User: A tyrosine sits on a strand of this target, an HMA domain-containing protein from Negativicutes, and I have a nanobody modelled against that face.

The target sequence is: MCKDCGCGLAESTTHLQFFVKGYTEENAAAVEKALLGLPGVLYVHIHTHDGETTVDYDPAKTKMTELIAAFAAHGLSAEL

The starting nanobody, numbered sequentially along its chain, is: QVQLVESGGGLVQPGGSLRLSCAASGFSFSTLAMGWYRQAPGKQRELVARFYDDDYTLYADSVKGRFTISGDNAKNTVYLQMNSLKPEDTAVYYCNAYVRDLINPSRFEGYWGQGTQVTVSS

Backbone model:
């Protein structure tokens, strides 16, 4: 089992679904890229028209405060 | 278990093109997203492009307009067409897949390929 070469055991993954107001195509893409750059974030998908947002992450590697900060850096507020 | 098989890397001159492929294979899974990250020496791994099961695509700003991601959902395969390559694109390119386990459908897992070297040099 190789942890660094693509073995996908995510033993503590947290699944978040929530709504965010104020997405544009530009800021949604920007925040999605920022989130996917965090070490524990595994999946982000944003529906810009209704604001539905999914984030799956490993809380041992990425803290919820880092997720909130990424949204705030793009002028958005995650209602977690 | 899911395995990712990557192909298409190599050495090209600036302005050249390469096409990367990645196929996910395994038992009892569905793919939510597939994509490519890259890591150059001394740099953090960065997202290049991502392809979602609803055909939505996402690109890093540095590759937008030059790279195109596409997918074949029937084959759990993603392709990255890389045009107008620059020396700055030199990196190891890693395929990534996020999947749902159909036997335990509350379980979601991320998988990475072994990486393929892309070198853009005169």
């Amino acid at each position: 089992m190789c942890k660094d070469c693509g073995c996908g055991l995510a033993e503590s993954t947290t699944h978040l679904q929530f709504f965010v107001k104020g997405y544009t195509e530009e800021n949604a893409a920007a925040v999605e890229k920022a989130l996917l750059g965090l070490p524990g974030v595994l999946y982000v998908h944003i529906h810009t028209h209704d604001g539905e947002t999914t984030v799956d992450y490993d809380p041992a590697k990425t803290k919820m405060t880092e997720l909130i900060a990424a949204f705030a850096a793009h002028g958005l507020s995650a209602e977690l | 278990q899911v395995q990712l098989v990557e192909s298409g890397g190599g050495l090209v001159q600036p302005g050249g093109s390469l096409r990367l492929s990645c196929a996910a294979s395994g038992f009892s899974f569905s793919t939510l997203a597939m994509g490519w990250y890259r890591q150059a020496p001394g740099k953090q791994r960065e997202l290049v492009a991502r392809f979602y099961d609803d055909d939505y695509t996402l690109y890093a700003d540095s590759v937008k307009g030059r790279f195109t991601i596409s997918g074949d959902n029937a084959k759990n395969t993603v392709y990255l067409q890389m045009n107008s390559l620059k020396p700055e694109d030199t990196a190891v390119y890693y395929c990534n897949a996020y999947v749902r386990d159909l036997i335990n459908p509350s379980r979601f897992e991320g998988y990475w390929g072994q990486g393929t070297q892309v070198t853009v040099s005169s």

How does it sit?

Reply: All structures and binding changes here are computed from modelled interfaces, not measured. The nanobody's CDR1 and CDR3 meet that tyrosine, the target's Tyr43. CDR2 and nearby framework reach from the same strand to a helix bearing the target's Glu32, Lys33 and Leu36. Each step is compared with the running best, initially this design.

User: What do Y98K, G110I and Y111M together do to complex formation?

Reply: It is predicted to be strongly disfavoured. The nanobody's Tyr98, in CDR3, lies against the target's Leu42, Tyr43 and Asp56 and hydrogen-bonds to that aspartate, while its Gly110 and Tyr111 make little contact. The variant has no reliable pose, and the three substitutions cannot be separated here.

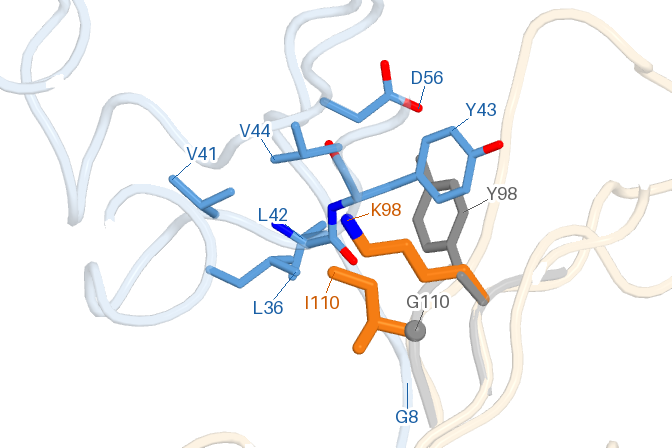
Y98K and G110I overlaid on the earlier pose near the target's Leu42, Tyr43 and Asp56, with old side chains gray, new ones orange and target residues blue. These views use one predicted model apiece and draw its polar contacts as dashes; the description keeps to bonds found in a majority of the models.

User: Would dropping E109P from the panel mean missing a better binder?

Reply: No, predicted binding declines sharply. The nanobody's Glu109 only grazes the target's Gly8 and Leu9, so contacts hardly explain why the pose becomes uncertain. Proline may restrict the CDR3 backbone unfavourably.

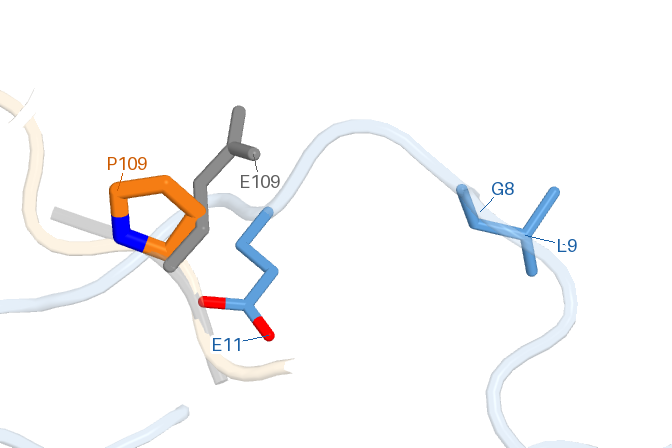
E109P beside the target's Gly8, Leu9 and Glu11.

User: Do Y98F, E109V and G110E make this a better binder?

Reply: No, a far worse one in the prediction, with no dependable pose. Phenylalanine keeps the ring at nanobody position 98 but lacks the hydroxyl for bonding to the target's Asp56. That may matter, though either accompanying CDR3 substitution could be responsible.

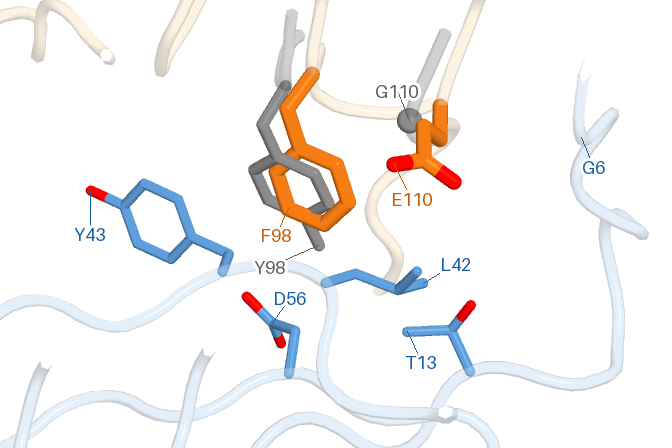
Y98F and G110E with the target's Leu42, Tyr43 and Asp56.

User: Classify the effect of Y56N on binding.

Reply: Decreased, as modelled. The nanobody's Tyr56, in CDR2, only brushes the target's Ala29 and Glu32, yet asparagine leaves the docking uncertain. Such light contacts do not explain the loss.

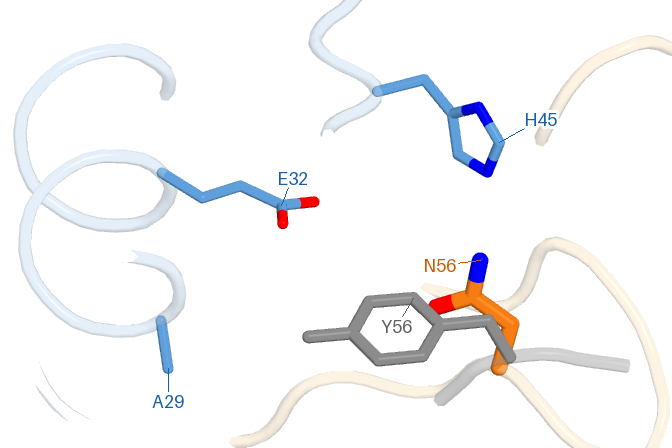
Y56N near the target's Ala29, Glu32 and His45.

User: Is the nanobody improved by Y98M?

Reply: It appears not; predicted binding worsens greatly, and no clear pose emerges. Methionine is hydrophobic, but it offers neither a flat ring to the target's Leu42 and Tyr43 nor a hydroxyl to its Asp56. Hydrophobicity alone seems insufficient here.

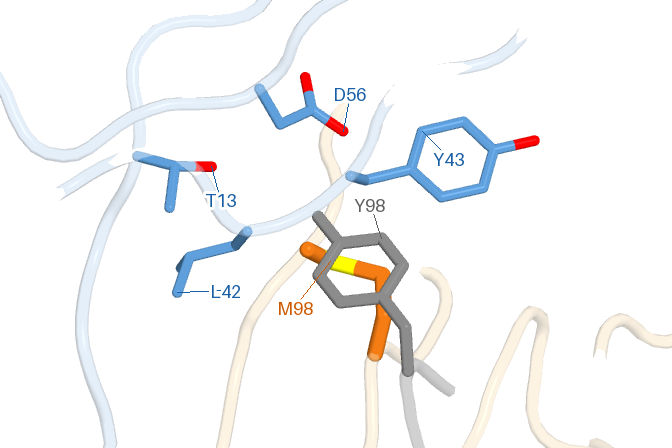
Y98M facing the target's Leu42, Tyr43 and Asp56.

User: Predict the outcome of Y56N, S106R and G110D.

Reply: Complex formation is expected to be heavily disfavoured, without a settled pose. The nanobody's Ser106 and Gly110 have no steady contacts to lose. The drop exceeds that of Y56N alone, so the new CDR3 charges or the loss of glycine's flexibility may add harm.

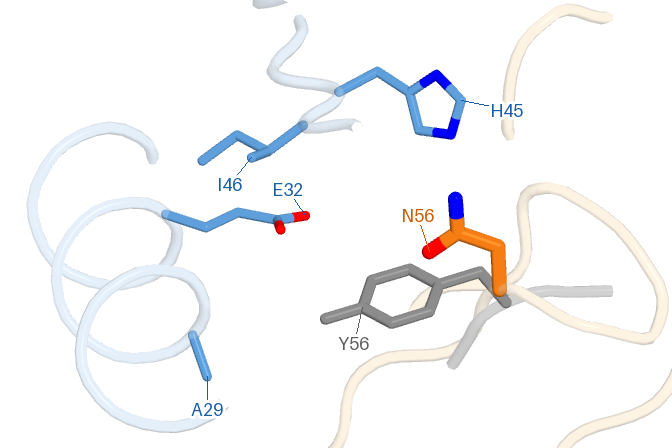
Y56N with the target's Ala29, Glu32, His45 and Ile46.

User: I'm tempted to drop Y98D. Should it stay?

Reply: Drop it; computed binding falls steeply and the pose is unresolved. Aspartate gives up the ring's packing and would put a negative charge near the target's Asp56, probably replacing a hydrogen bond with repulsion.

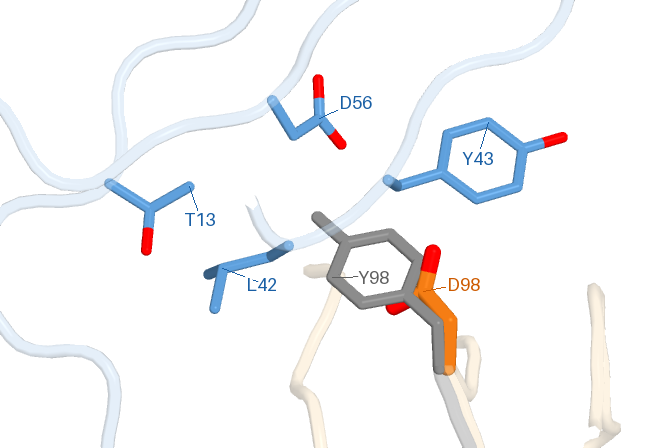
Y98D overlaid on the earlier pose, beside the target's Leu42, Tyr43 and Asp56.

User: Do L58E, Y59L and Y111R make a better binder?

Reply: No, the model gives a much worse one that it cannot place reliably. In CDR2, the nanobody's Leu58 rests on the target's Ala29, Glu32 and Lys33, and its Tyr59 bonds to Lys33 through the backbone. Glutamate could disturb that packing, but the effect is not separable from those at Tyr59 and the lightly touching Tyr111.

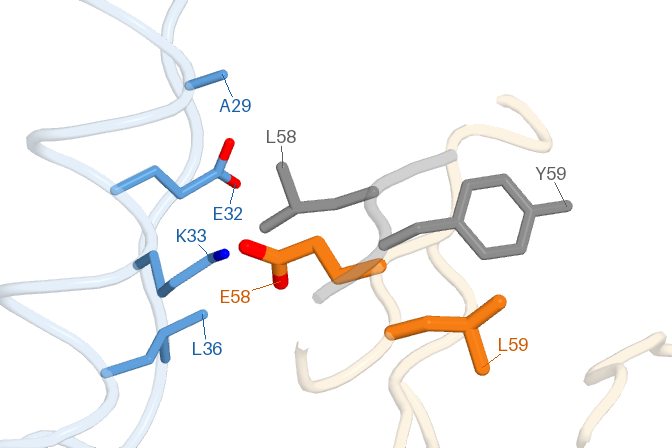
L58E and Y59L along the target's Ala29, Glu32, Lys33 and Leu36.

User: How would you classify Y98K by itself?

Reply: Predicted binding is greatly decreased, again with no trustworthy pose. Lysine could in principle pair with the target's Asp56, but charge apparently cannot replace tyrosine's combination of ring packing and hydrogen bonding. This substitution alone could account for the first step's loss.

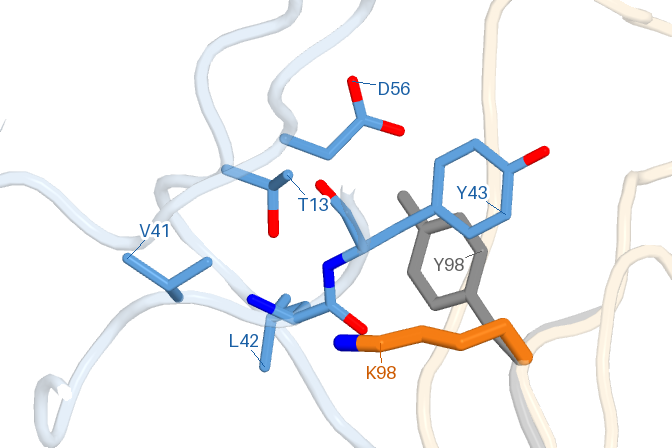
Y98K overlaid on the earlier pose, near the target's Leu42, Tyr43 and Asp56.

User: Is the design improved by A33S?

Reply: It appears not; modelled binding is far weaker. The nanobody's Ala33, in CDR1, sits against the target's Tyr43, and serine leaves no convincing pose. The size change is small, so the likely cost is a polar hydroxyl in a nonpolar contact.

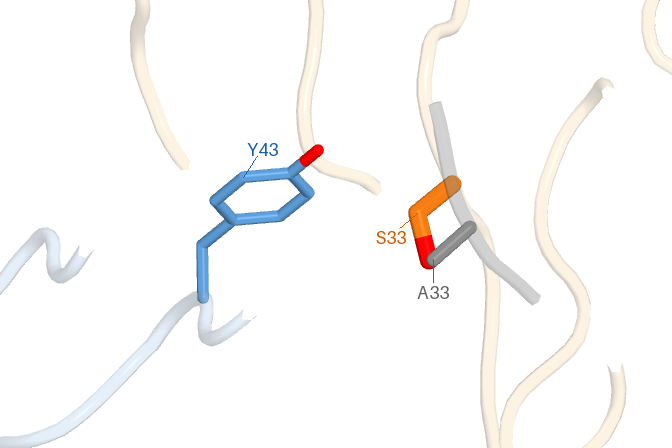
A33S next to the target's Tyr43.

User: What does L32F do to complex formation?

Reply: It is predicted to be strongly disfavoured, with the docking left undefined. The nanobody's Leu32 also leans on the target's Tyr43. Phenylalanine is still hydrophobic, so its broad, rigid ring may simply fit poorly.

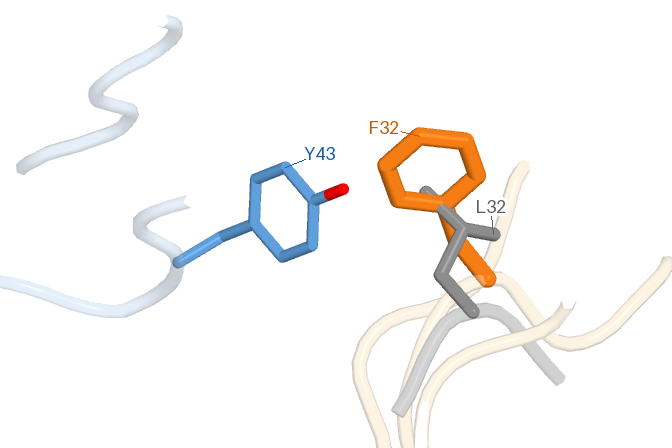
L32F beside the target's Tyr43.

User: Would I miss a better binder by dropping D54T?

Reply: No, binding is expected to decline sharply. The nanobody's Asp54, in CDR2, hydrogen-bonds to the target's His45, and the variant finds no secure pose. Neutral, branched threonine may serve that bond or the loop's shape less well.

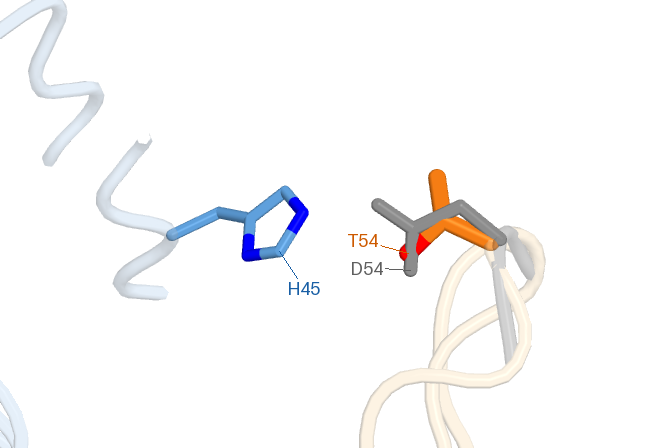
D54T overlaid on the earlier pose, near the target's His45.

User: Does Y52K make this a better binder?

Reply: Yes, the prediction says it does, and it becomes the running best. The nanobody's Tyr52, in CDR2, lies across the target's Tyr43, Val44 and His45, hydrogen-bonding to Glu32 and the Val44 backbone. Lys52 keeps the Tyr43 contact and the backbone bond, forms a salt bridge with Glu32, and bonds to His45, while the nanobody's Asp54 loses its own bond to that histidine. A flexible positive side chain seems well suited to this cluster of acceptors.

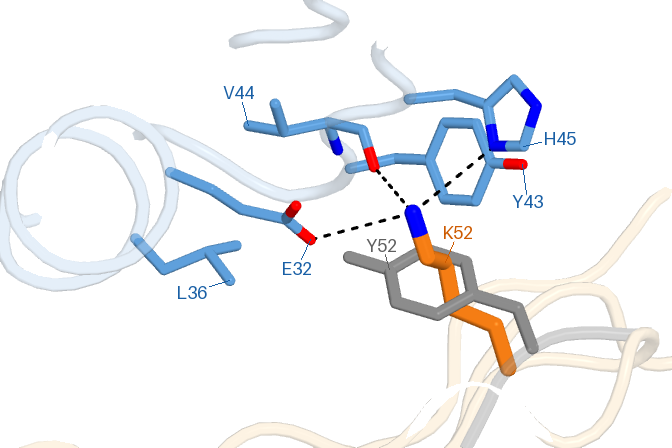
Y52K among the target's Glu32, Tyr43, Val44 and His45.

User: Classify L58K on that background.

Reply: Computed binding is greatly decreased, and the pose becomes unreliable. Lysine replaces the leucine that covers the target's Ala29, Glu32 and Lys33. It probably packs less well and may be repelled by Lys33, despite the glutamate nearby.

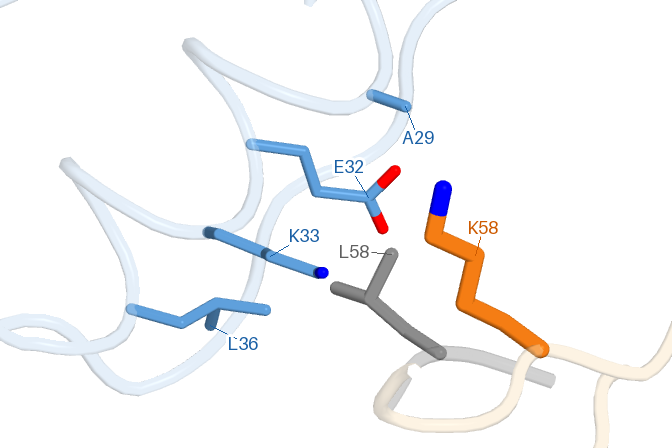
L58K against the target's Ala29, Glu32 and Lys33.

User: Is the running best improved by K52P, Y56P and F108L?

Reply: It appears not; predicted binding is far worse, with no firm pose. Proline cannot make Lys52's bonds to the target's Glu32, Val44 and His45, and two prolines may distort CDR2. The nanobody's Phe108 only skims the target's Thr13. No substitution is isolated here.

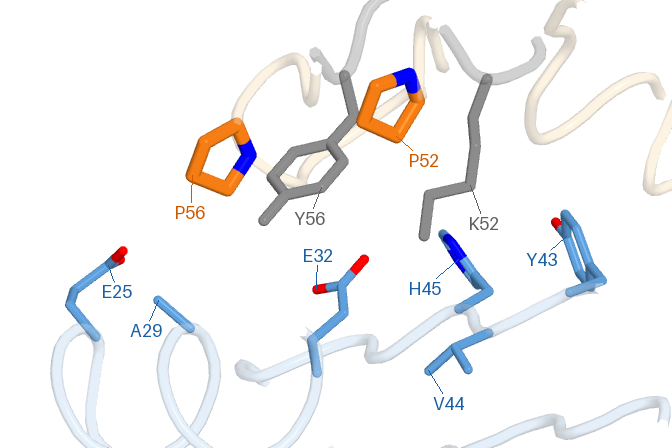
K52P and Y56P near the target's Glu32, Tyr43, Val44 and His45.

User: Predict the outcome of L32M, F108R and E109Y.

Reply: Complex formation is predicted to be favoured, and all three enter the running best. The nanobody's Met32 keeps leucine's contact with the target's Tyr43. In CDR3, Arg108 trades a faint touch on the target's Thr13 for a salt bridge with its Asp56, and Tyr109 packs against the target's Ala10, which glutamate only grazes. The new charge pair is a plausible contributor, but the credit belongs to the set.

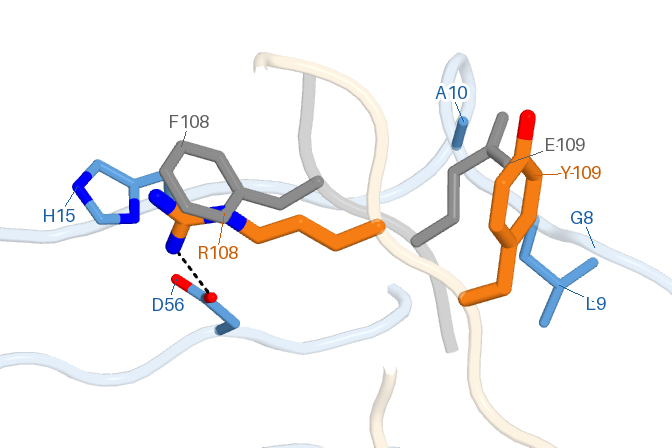
F108R and E109Y with the target's Leu9, Ala10, His15 and Asp56.

User: Would dropping the combination T31I, M32L and Y56H cost me a better binder?

Reply: No, modelled binding declines. Nanobody position 31 makes no steady contact either way, and Leu32 meets the target's Tyr43 as methionine does. In the running best, the nanobody's Tyr56 packs against and hydrogen-bonds to the target's Glu32, which histidine scarcely reaches. That loss may contribute, although it is not isolated.

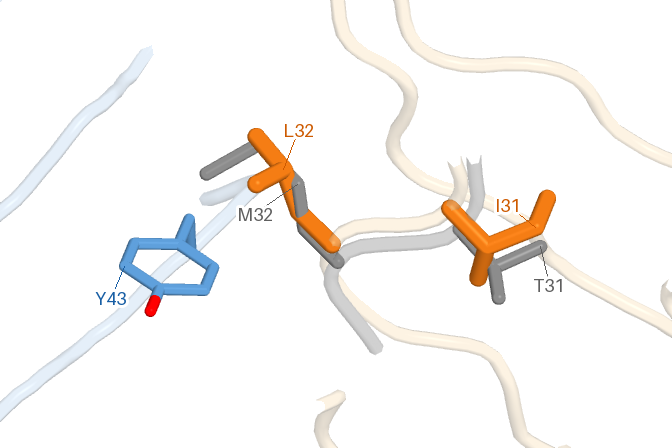
M32L and T31I near the target's Tyr43.

User: Do A33M, Y56D and Y109S make a better binder?

Reply: Yes, by prediction they do, and all are carried forward. The nanobody's Met33 keeps a nonpolar contact with the target's Tyr43. Its new Asp56 gives up tyrosine's hold on the target's Glu32 and just touches His45, while its Ser109 only brushes the target's Ala10 and Glu11.

The pose also shifts. The nanobody's Arg50 leaves the target's Leu36 and Leu42 backbone to form a salt bridge with Glu32. This rearrangement may outweigh the lost tyrosine contacts, but no single substitution can claim it.

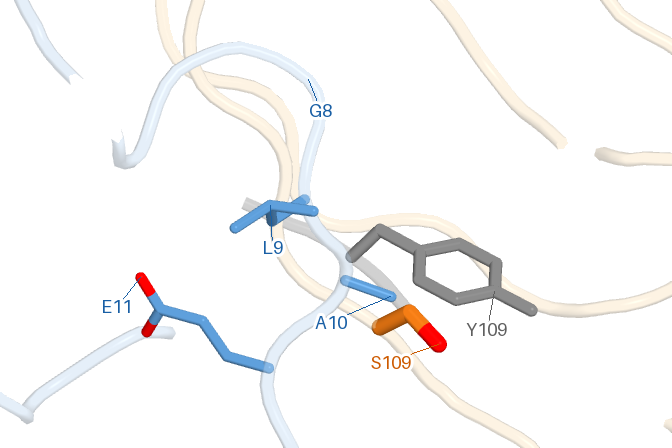
Y109S beside the target's Gly8, Leu9, Ala10 and Glu11.

User: Classify L58I, Y59S and Y111R.

Reply: Predicted binding is greatly decreased, with no credible pose. The nanobody's Tyr111 now lies along the target's Gly8, Leu9 and Ala10, and arginine may lose that packing. Isoleucine changes the shape presented to the target's helix, while serine could in principle keep the backbone bond to its Lys33. Their separate effects are unknown.

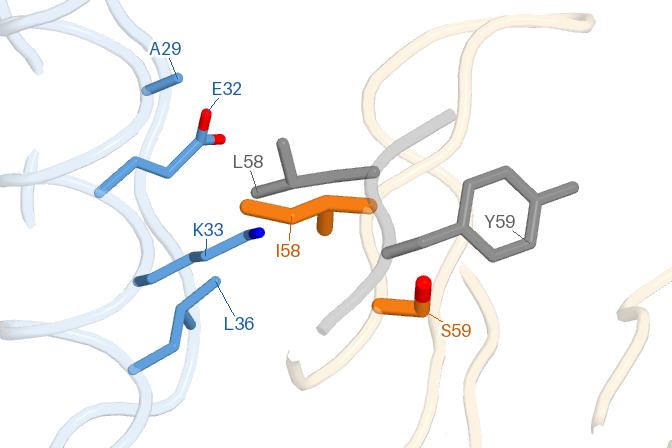
L58I and Y59S by the target's Ala29, Glu32, Lys33 and Leu36.

User: Which design is best overall, and what does this target want?

Reply: The best carries L32M, A33M, Y52K, Y56D, F108R and E109S. It has a confidently modelled interface and is predicted to bind far better than the start.

Its sequence is: QVQLVESGGGLVQPGGSLRLSCAASGFSFSTMMMGWYRQAPGKQRELVARFKDDDDTLYADSVKGRFTISGDNAKNTVYLQMNSLKPEDTAVYYCNAYVRDLINPSRRSGYWGQGTQVTVSS

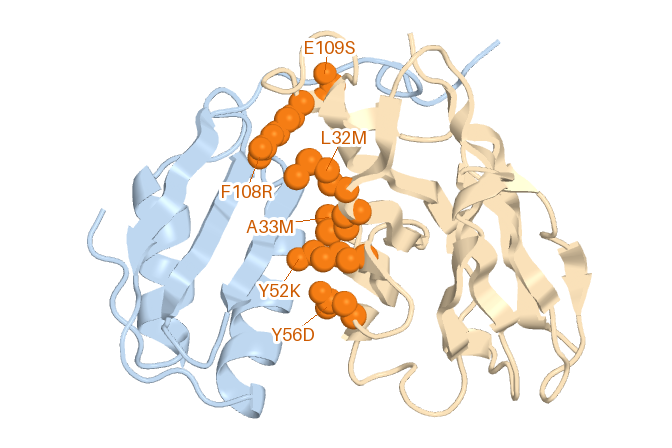
The final complex, with the target pale blue, the nanobody pale orange and side chains that differ from the start as orange spheres.

The predictions favour surrounding the target's Tyr43 with nonpolar side chains, here methionines at nanobody positions 32 and 33, and keeping Tyr98 for both its ring and its hydroxyl. They favour positive partners for the target's acids: Lys52 and Arg50 for Glu32, and Arg108 for Asp56. Of these, only Lys52 is supported by a single substitution.

Along the target's helix, the favoured design keeps the nanobody's Leu47 and Leu58 for packing, with its Asp61 and Tyr59 backbone engaging the target's Lys33. The nanobody's Tyr111 covers the target's loop from Gly8 to Ala10.

In the nanobody, the predictions argue against replacing Tyr98, and against phenylalanine at 32, serine at 33, threonine at 54, asparagine at 56, lysine at 58 and proline at 109. Added charge appears useful only where it finds a partner without sacrificing essential packing.